# Nanobody edits against a DUF2442 domain-containing protein from Pseudomonadota

Target sequence: MYWDVKVVKPLSDYRIYVEVEDGRKGVFDMKPYLDRGIFRELKDVHYFNQVGIVFGAVTWPNEQDIAPETLLEEMRPLESVAT

Starting nanobody (both chains are numbered sequentially): QVQLQESGGGLVQAGGSLRLSCAASGRGFIPPSMGWYRQAPGKERELVATISRKGLPFYADSVRGRFTIARDNAKNTVYLQMNSLNPEDTAVYYCNARVRDYSTRRAGYYWGQGTQVTVSS

The predicted pose of the binder on its target:
Amino acid sequence: MYWDVKVVKPLSDYRIYVEVEDGRKGVFDMKPYLDRGIFRELKDVHYFNQVGIVFGAVTWPNEQDIAPETLLEEMRPLESVAT
Amino acid sequence: QVQLQESGGGLVQAGGSLRLSCAASGRGFIPPSMGWYRQAPGKERELVATISRKGLPFYADSVRGRFTIARDNAKNTVYLQMNSLNPEDTAVYYCNARVRDYSTRRAGYYWGQGTQVTVSS
Repeated sequence: MYWDVKVVKPLSDYRIYVEVEDGRKGVFDMKPYLDRGIFRELKDVHYFNQVGIVFGAVTWPNEQDIAPETLLEEMRPLESVAT
Repeated sequence: QVQLQESGGGLVQAGGSLRLSCAASGRGFIPPSMGWYRQAPGKERELVATISRKGLPFYADSVRGRFTIARDNAKNTVYLQMNSLNPEDTAVYYCNARVRDYSTRRAGYYWGQGTQVTVSS
């Protein structure tokens, strides 16, 4: 089973919207991680907004990444709401 | 192809500690994101901890503060230090690796065979 991310969008307040290939959608809050090593760079909102997808994982340009399994475990699900 | 070798499971009394290891190998190997899952009898497999390629750790609420995940990229090995174990931690623990597959531009997912952890009261 593959939990690759197919859509990521930056939101306000250091959150990201994600859609997984299996159809699950949610919002993940990056604030708890902004003080950890290379993830400190994400505090710059301009840089935070450059979030993308590399090999199915949420990834910022300097290779800060989140495993899709972690996103699924911790994100706040958005059931039938169009986003 | 990636191969995962788990070790470190066993029998321990409640309150005790164990350290699990998972070594990853494969030709042309790029360090993966790795994690630990567990499955107790009659339950679904559940996430215990993950660590991303660049070292971002995550822990399930049931183990936060007691378990620590760490990686040694030189050895392509991930460790799960389990402290303050209780009987509810009894399960088969599985190592997982999520590896970039450059031919498909997607992830490949690899699992170990599992290692039994048994916590007696």

All structures and binding effects described here were computed, not measured.

## CDR2 against the target's Glu63 to Glu74 stretch

The first mutant carried K54R in CDR2, where the binder's Lys54 lay against target Ile38 and formed a salt bridge with target Glu63. It was predicted to bind about as well as the starting design, which remained the incumbent. Arginine touched both residues and made a backbone hydrogen bond to target Asp65, but lacked the salt bridge. Elsewhere, binder Tyr37 gained a hydrogen bond to target Glu69 and binder Thr50 lost one to target Thr70, so gains and losses may have cancelled.

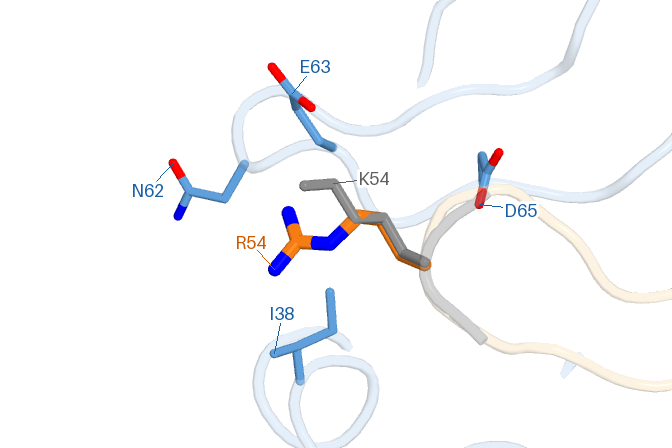
K54R beside target Ile38, Glu63 and Asp65, with the old side chain gray, the new one orange and target residues blue. Here and below, any dashes link polar atoms that lie close in one sampled model; the text counts only contacts that most of the models share.

S52T altered a CDR2 serine that touched and hydrogen-bonded to target Asp65. With this edit in place, the binder was predicted to underperform the incumbent. No reliable complex emerged. Threonine retains the hydroxyl, so its branching methyl group may have crowded the site.

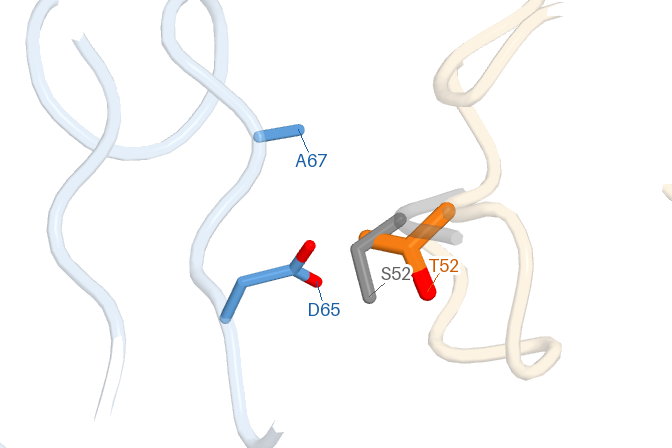
S52T with target Asp65 and Ala67.

F58V replaced a CDR2 ring that rested on Thr70 and Glu74 in a target helix. In comparison to the incumbent, the mutant lost predicted affinity. Its placement was uncertain, but valine probably covered too little of the helix.

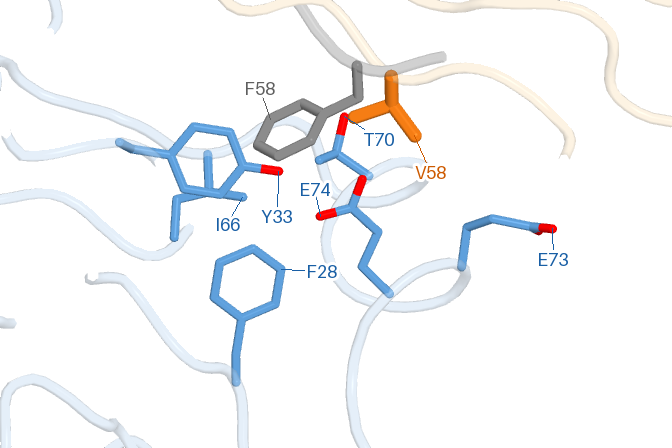
F58V with target Thr70, Glu73 and Glu74.

K54H changed the binder lysine that met target Ile38 and Glu63. The modelled interaction was neither stronger nor weaker, and the incumbent stayed. Histidine kept both neighbours and hydrogen-bonded to the Glu63 backbone, while binder Ser52 lost its hold on target Asp65. The salt bridge seemed replaceable by another polar contact.

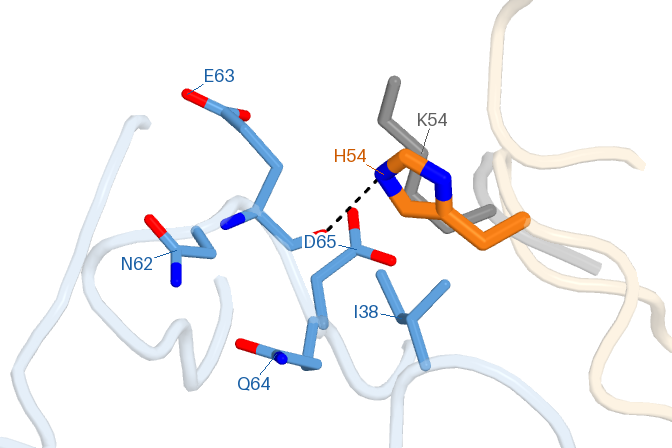
K54H with target Ile38, Glu63 and Asp65.

## CDR3 against the target's Asp4 and Phe55

R106E reversed the charge of a CDR3 residue that formed salt bridges with target Asp4 and Glu21. The prediction was a regression from the incumbent, and no trustworthy binding mode was found. A carboxylate so near two acidic side chains would probably be repelled.

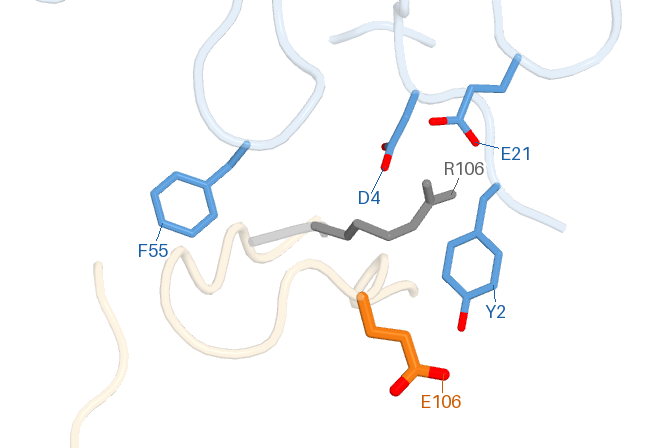
R106E, laid onto the earlier design's pose, with target Asp4 and Glu21.

R100Y exchanged a CDR3 arginine lying against target Phe55. The computed effect was unfavorable, and the complex could not be modelled dependably. Arginine's flexibility or charge may have suited this acidic target better than a rigid, neutral ring.

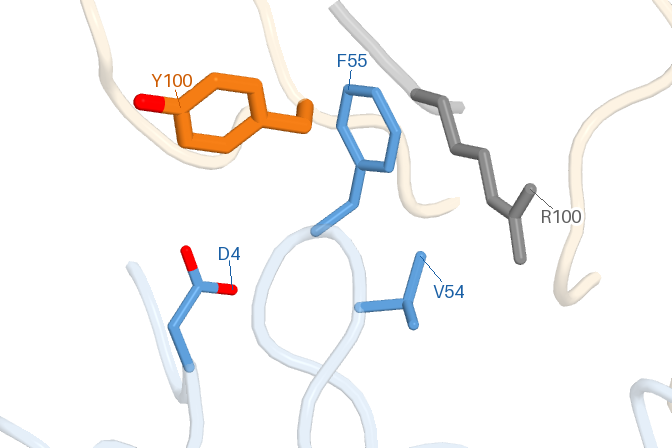
R100Y, laid onto the earlier design's pose, with target Asp4, Val54 and Phe55.

A107Y enlarged a CDR3 alanine that only grazed target Tyr2, Asp4 and Phe55. The edit was predicted to be detrimental. The mutant had no well-defined position on the target, possibly because there was too little room for tyrosine.

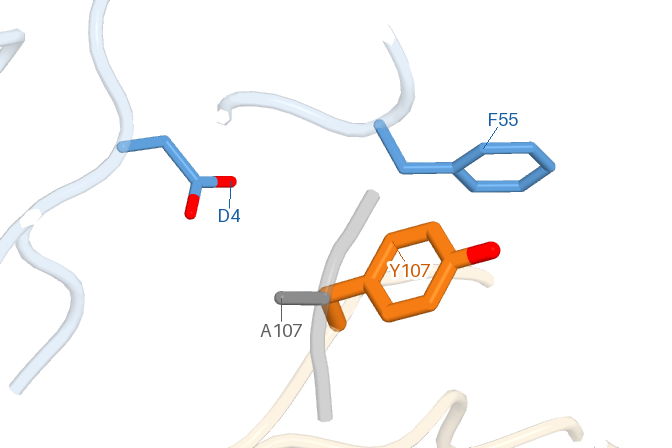
A107Y, laid onto the earlier design's pose, with target Asp4 and Phe55.

A107S added just a hydroxyl to the same lightly engaged alanine. This binder also appeared to fall short of the incumbent in the calculations, and its pose was unresolved. Bulk could hardly explain that result, so the position may prefer a compact, nonpolar residue.

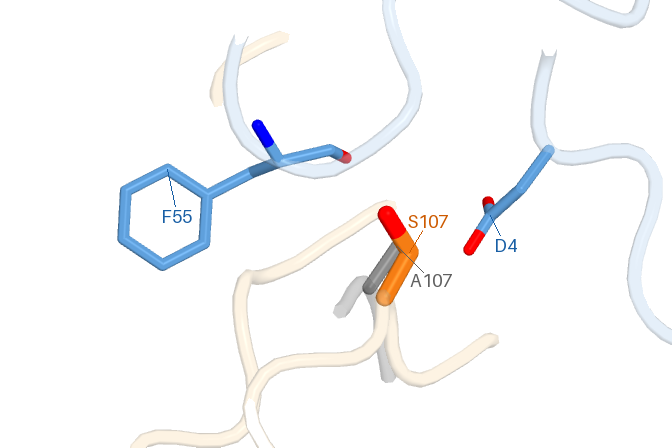
A107S, laid onto the earlier design's pose, with target Asp4 and Phe55.

R98K changed a CDR3 arginine that formed a salt bridge with target Asp4, hydrogen-bonded to the backbone of target Phe55 and Gly56, and touched target Pro68. The mutant showed a loss of predicted affinity and yielded no credible complex. Lysine preserves the charge, but its single amino group probably could not serve as many partners as arginine's forked guanidinium group.

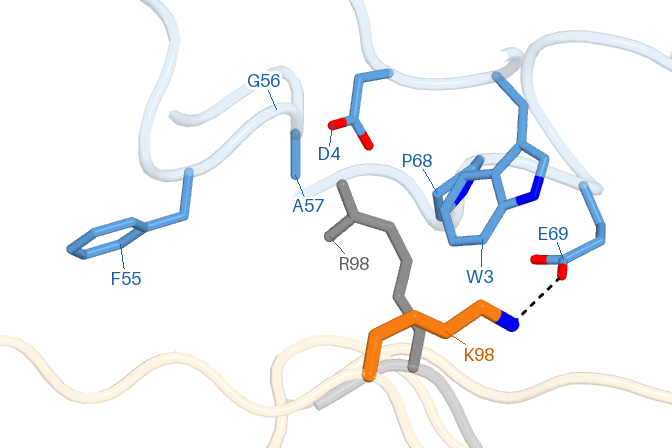
R98K with target Asp4, Phe55, Gly56 and Pro68.

## CDR2 against the target's helices and adjoining loop

L56Q altered a CDR2 leucine nestled against target Tyr33 and Phe39. Relative to the incumbent, it weakened the modelled interaction and left the pose in doubt. A polar amide was probably a poor partner for this aromatic patch.

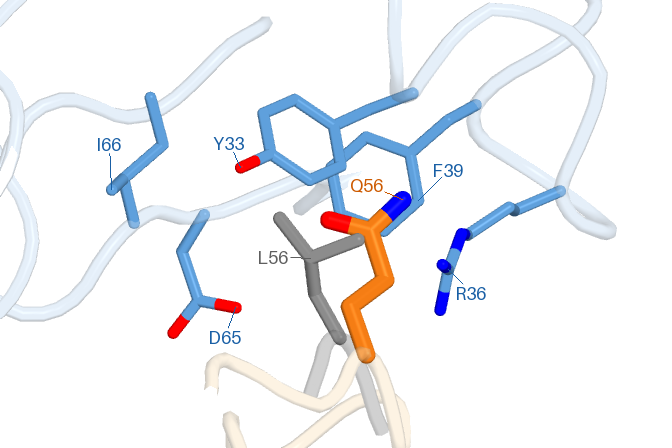
L56Q, laid onto the earlier design's pose, with target Tyr33, Phe39 and Ile66.

F58W enlarged the binder ring that rested on target Thr70 and Glu74. The prediction was an improvement, and this mutant became the incumbent. Tryptophan kept both contacts, reached target Glu73 and hydrogen-bonded to Glu74. Nearby, binder Ser52 met target Ile66 and binder Lys54 gained a backbone hydrogen bond to target Asp65, although binder Thr50 lost its bond to Thr70. The indole probably helped by combining a broader surface with a hydrogen-bond donor.

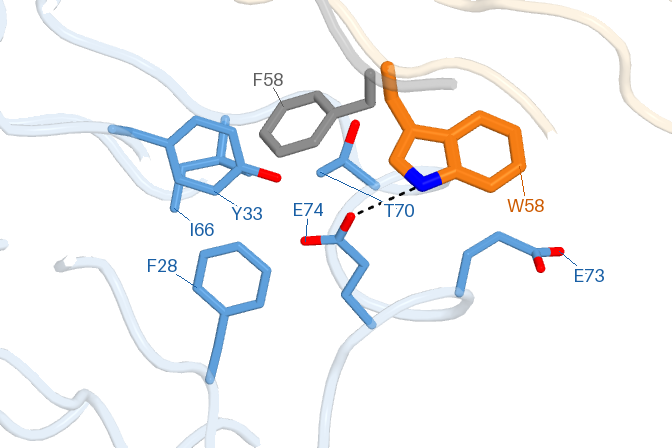
F58W with target Thr70, Glu73 and Glu74.

K54F replaced the binder lysine that now touched target Ile38, Glu63 and Asp65, with a salt bridge to Glu63 and a backbone bond to Asp65. The computed effect was strongly unfavorable, and no convincing pose remained. Unlike lysine, arginine or histidine, phenylalanine has no polar side-chain group to offer this acidic loop, which may explain the loss.

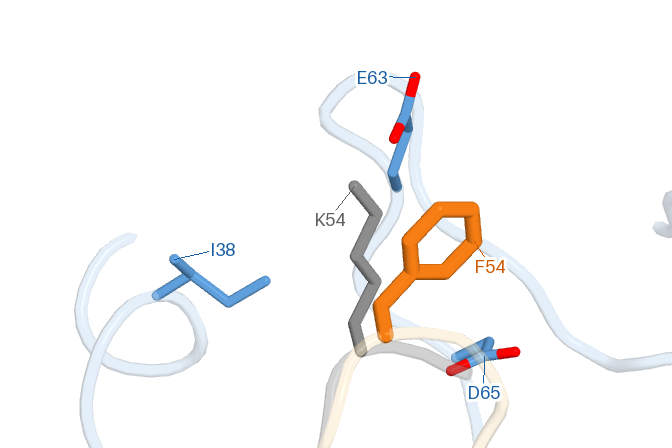
K54F with target Ile38, Glu63 and Asp65.

## The three CDRs around the target's Phe55, Asp65 and Glu69

P32L changed a CDR1 proline that made only glancing contact with target Asp65. The edit was predicted to be highly beneficial and was carried forward with F58W in the new incumbent. Leucine lay against target Phe55. Its longer nonpolar side chain probably buried more of that ring, and removing proline may also have let the loop adjust.

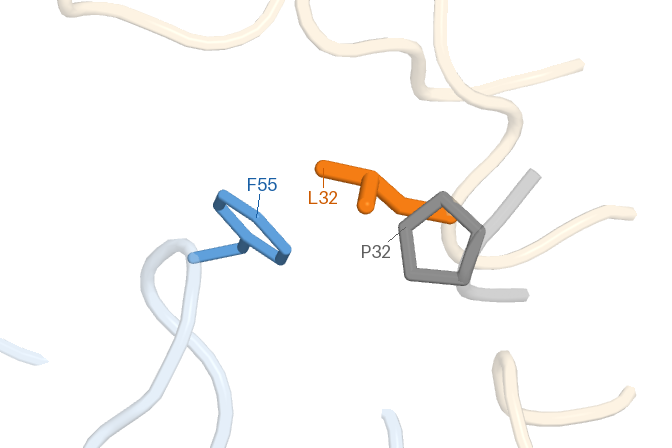
P32L with target Phe55.

N96Y altered a CDR3 asparagine that scarcely reached target Glu69. With tyrosine in place, the binder was predicted to match the incumbent, and the edit was not kept. The new side chain touched Glu69 and hydrogen-bonded to it. The contacts did not explain why this brought no benefit.

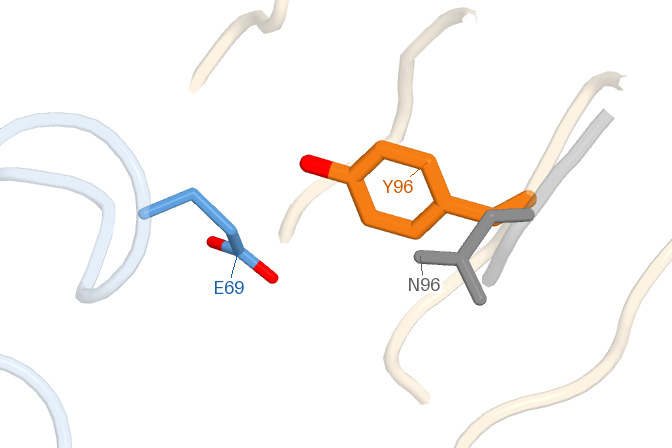
N96Y with target Glu69.

S52V replaced the binder serine that hydrogen-bonded to target Asp65 and sat against Asp65, Ile66 and Ala67. In comparison to the incumbent, predicted affinity fell sharply. Valine still touched Asp65 and Ala67 but lost the hydrogen bond. Binder Arg53 and Lys54 also lost their backbone bonds to Asp65, and binder Leu32 left target Phe55, although binder Arg98 gained a salt bridge to Asp65. Together with S52T, this suggested that a branched residue here disturbs the seating of CDR2.

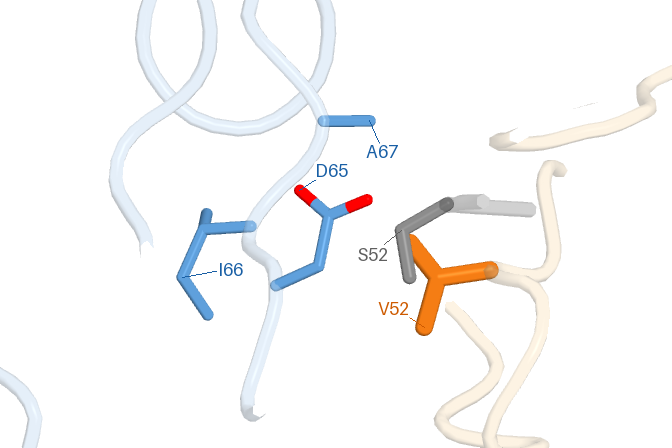
S52V with target Asp65, Ile66 and Ala67.

## The target's N-terminal loop and Thr70 helix

A107P changed the CDR3 alanine, which by now only brushed target Asp4. The modelled interaction became stronger, and the edit joined F58W and P32L in the incumbent. Proline made firmer contact with Asp4. Unlike tyrosine or serine, it is both compact and nonpolar, and it may also have stiffened the loop in a useful shape.

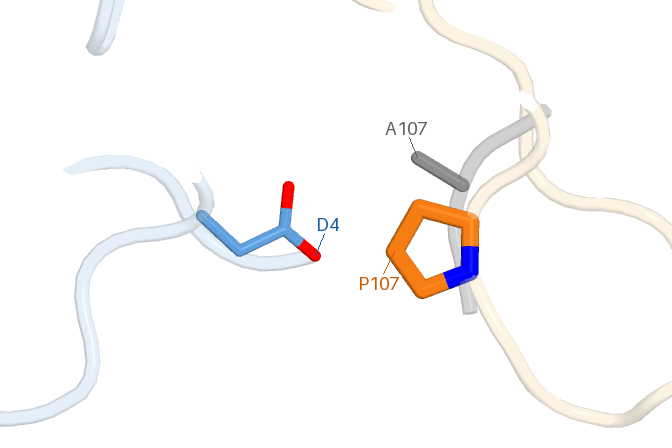
A107P with target Asp4.

R106K exchanged a CDR3 arginine that no longer had a steady contact with the target. The prediction was no change from the incumbent, which was retained. Lysine likewise found no lasting partner. Given the R106E result, avoiding negative charge here probably mattered more than any particular salt bridge.

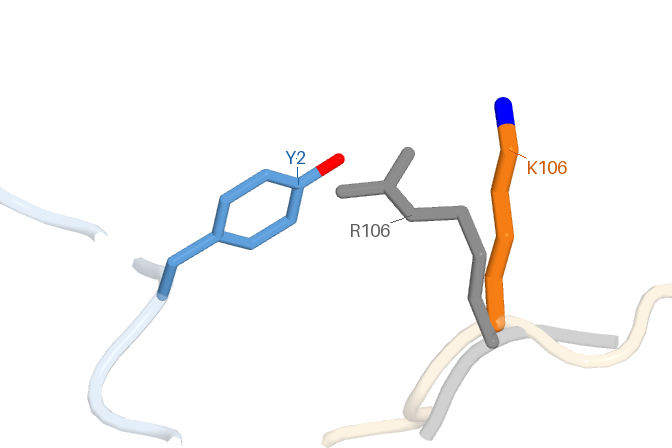
R106K with target Tyr2.

R98W replaced the binder arginine that touched target Trp3 and Pro68, paired with target Asp4 and hydrogen-bonded to the backbone of target Phe55. The computed effect was very unfavorable. Tryptophan kept only the Pro68 contact, and binder Arg53 left Phe55 while gaining a salt bridge to target Glu63. As with R98K, the likely cause was the loss of a group able to bind a carboxylate and the backbone together.

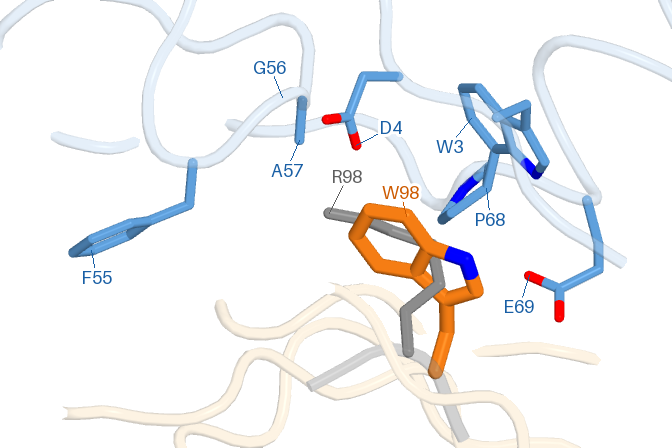
R98W with target Trp3, Asp4, Phe55 and Pro68.

W58R changed the binder tryptophan that covered target Thr70, Glu73 and Glu74 and hydrogen-bonded to Glu74. The edit was predicted to be severely detrimental, and the mutant could not be placed reliably. Despite the nearby glutamates, positive charge apparently could not substitute for a broad aromatic face.

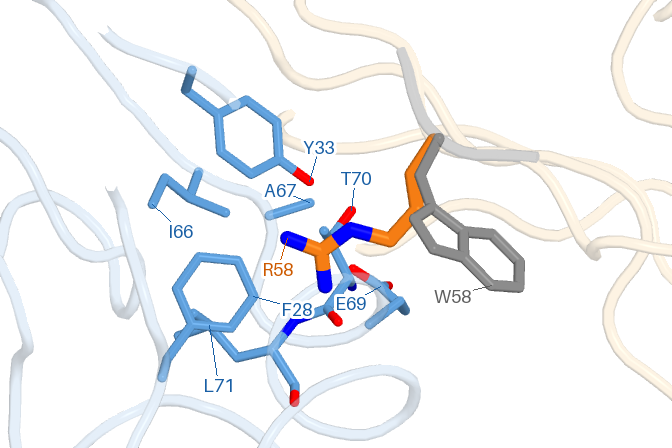
W58R, laid onto the earlier design's pose, with target Tyr33, Ile66, Glu69 and Thr70.

## The complete interface

The best design combined P32L, F58W and A107P. It was predicted to bind far better than the starting nanobody, and its interface was modelled with confidence.

Final sequence: QVQLQESGGGLVQAGGSLRLSCAASGRGFIPLSMGWYRQAPGKERELVATISRKGLPWYADSVRGRFTIARDNAKNTVYLQMNSLNPEDTAVYYCNARVRDYSTRRPGYYWGQGTQVTVSS

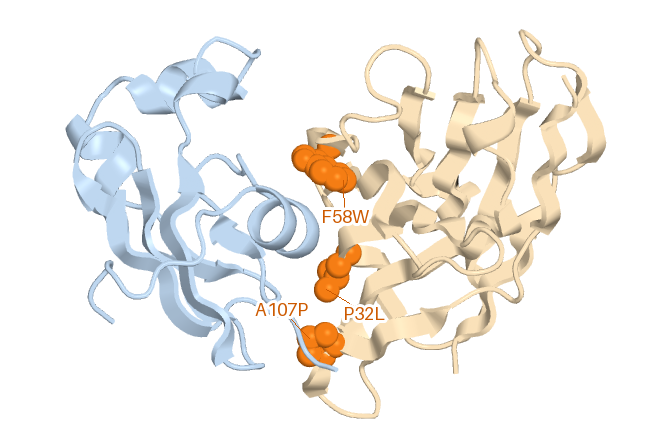
The whole final complex, with the target pale blue, the binder pale orange and side chains that differ from the start as orange spheres.

The predictions favored a binder that covers the target's hydrophobic patches while supplying hydrogen-bond donors to its acidic residues. The target helix bearing Thr70, Glu73 and Glu74 preferred a large aromatic at binder position 58, with tryptophan the best tried. Leucine suited position 32, against target Phe55, and position 56, against target Tyr33 and Phe39. Target Asp4 and the Phe55 backbone called for arginine at binder position 98, with a compact proline nearby at 107, and arginine was also preferred at 100. The target's Glu63 to Ala67 loop favored a small, unbranched serine at binder position 52 and accepted lysine, arginine or histidine at 54.

The predictions argued against branching at binder position 52, phenylalanine at 54, glutamine at 56, a nonaromatic residue at 58, replacement of Arg98, tyrosine at 100, negative charge at 106, and a bulky or polar side chain at 107.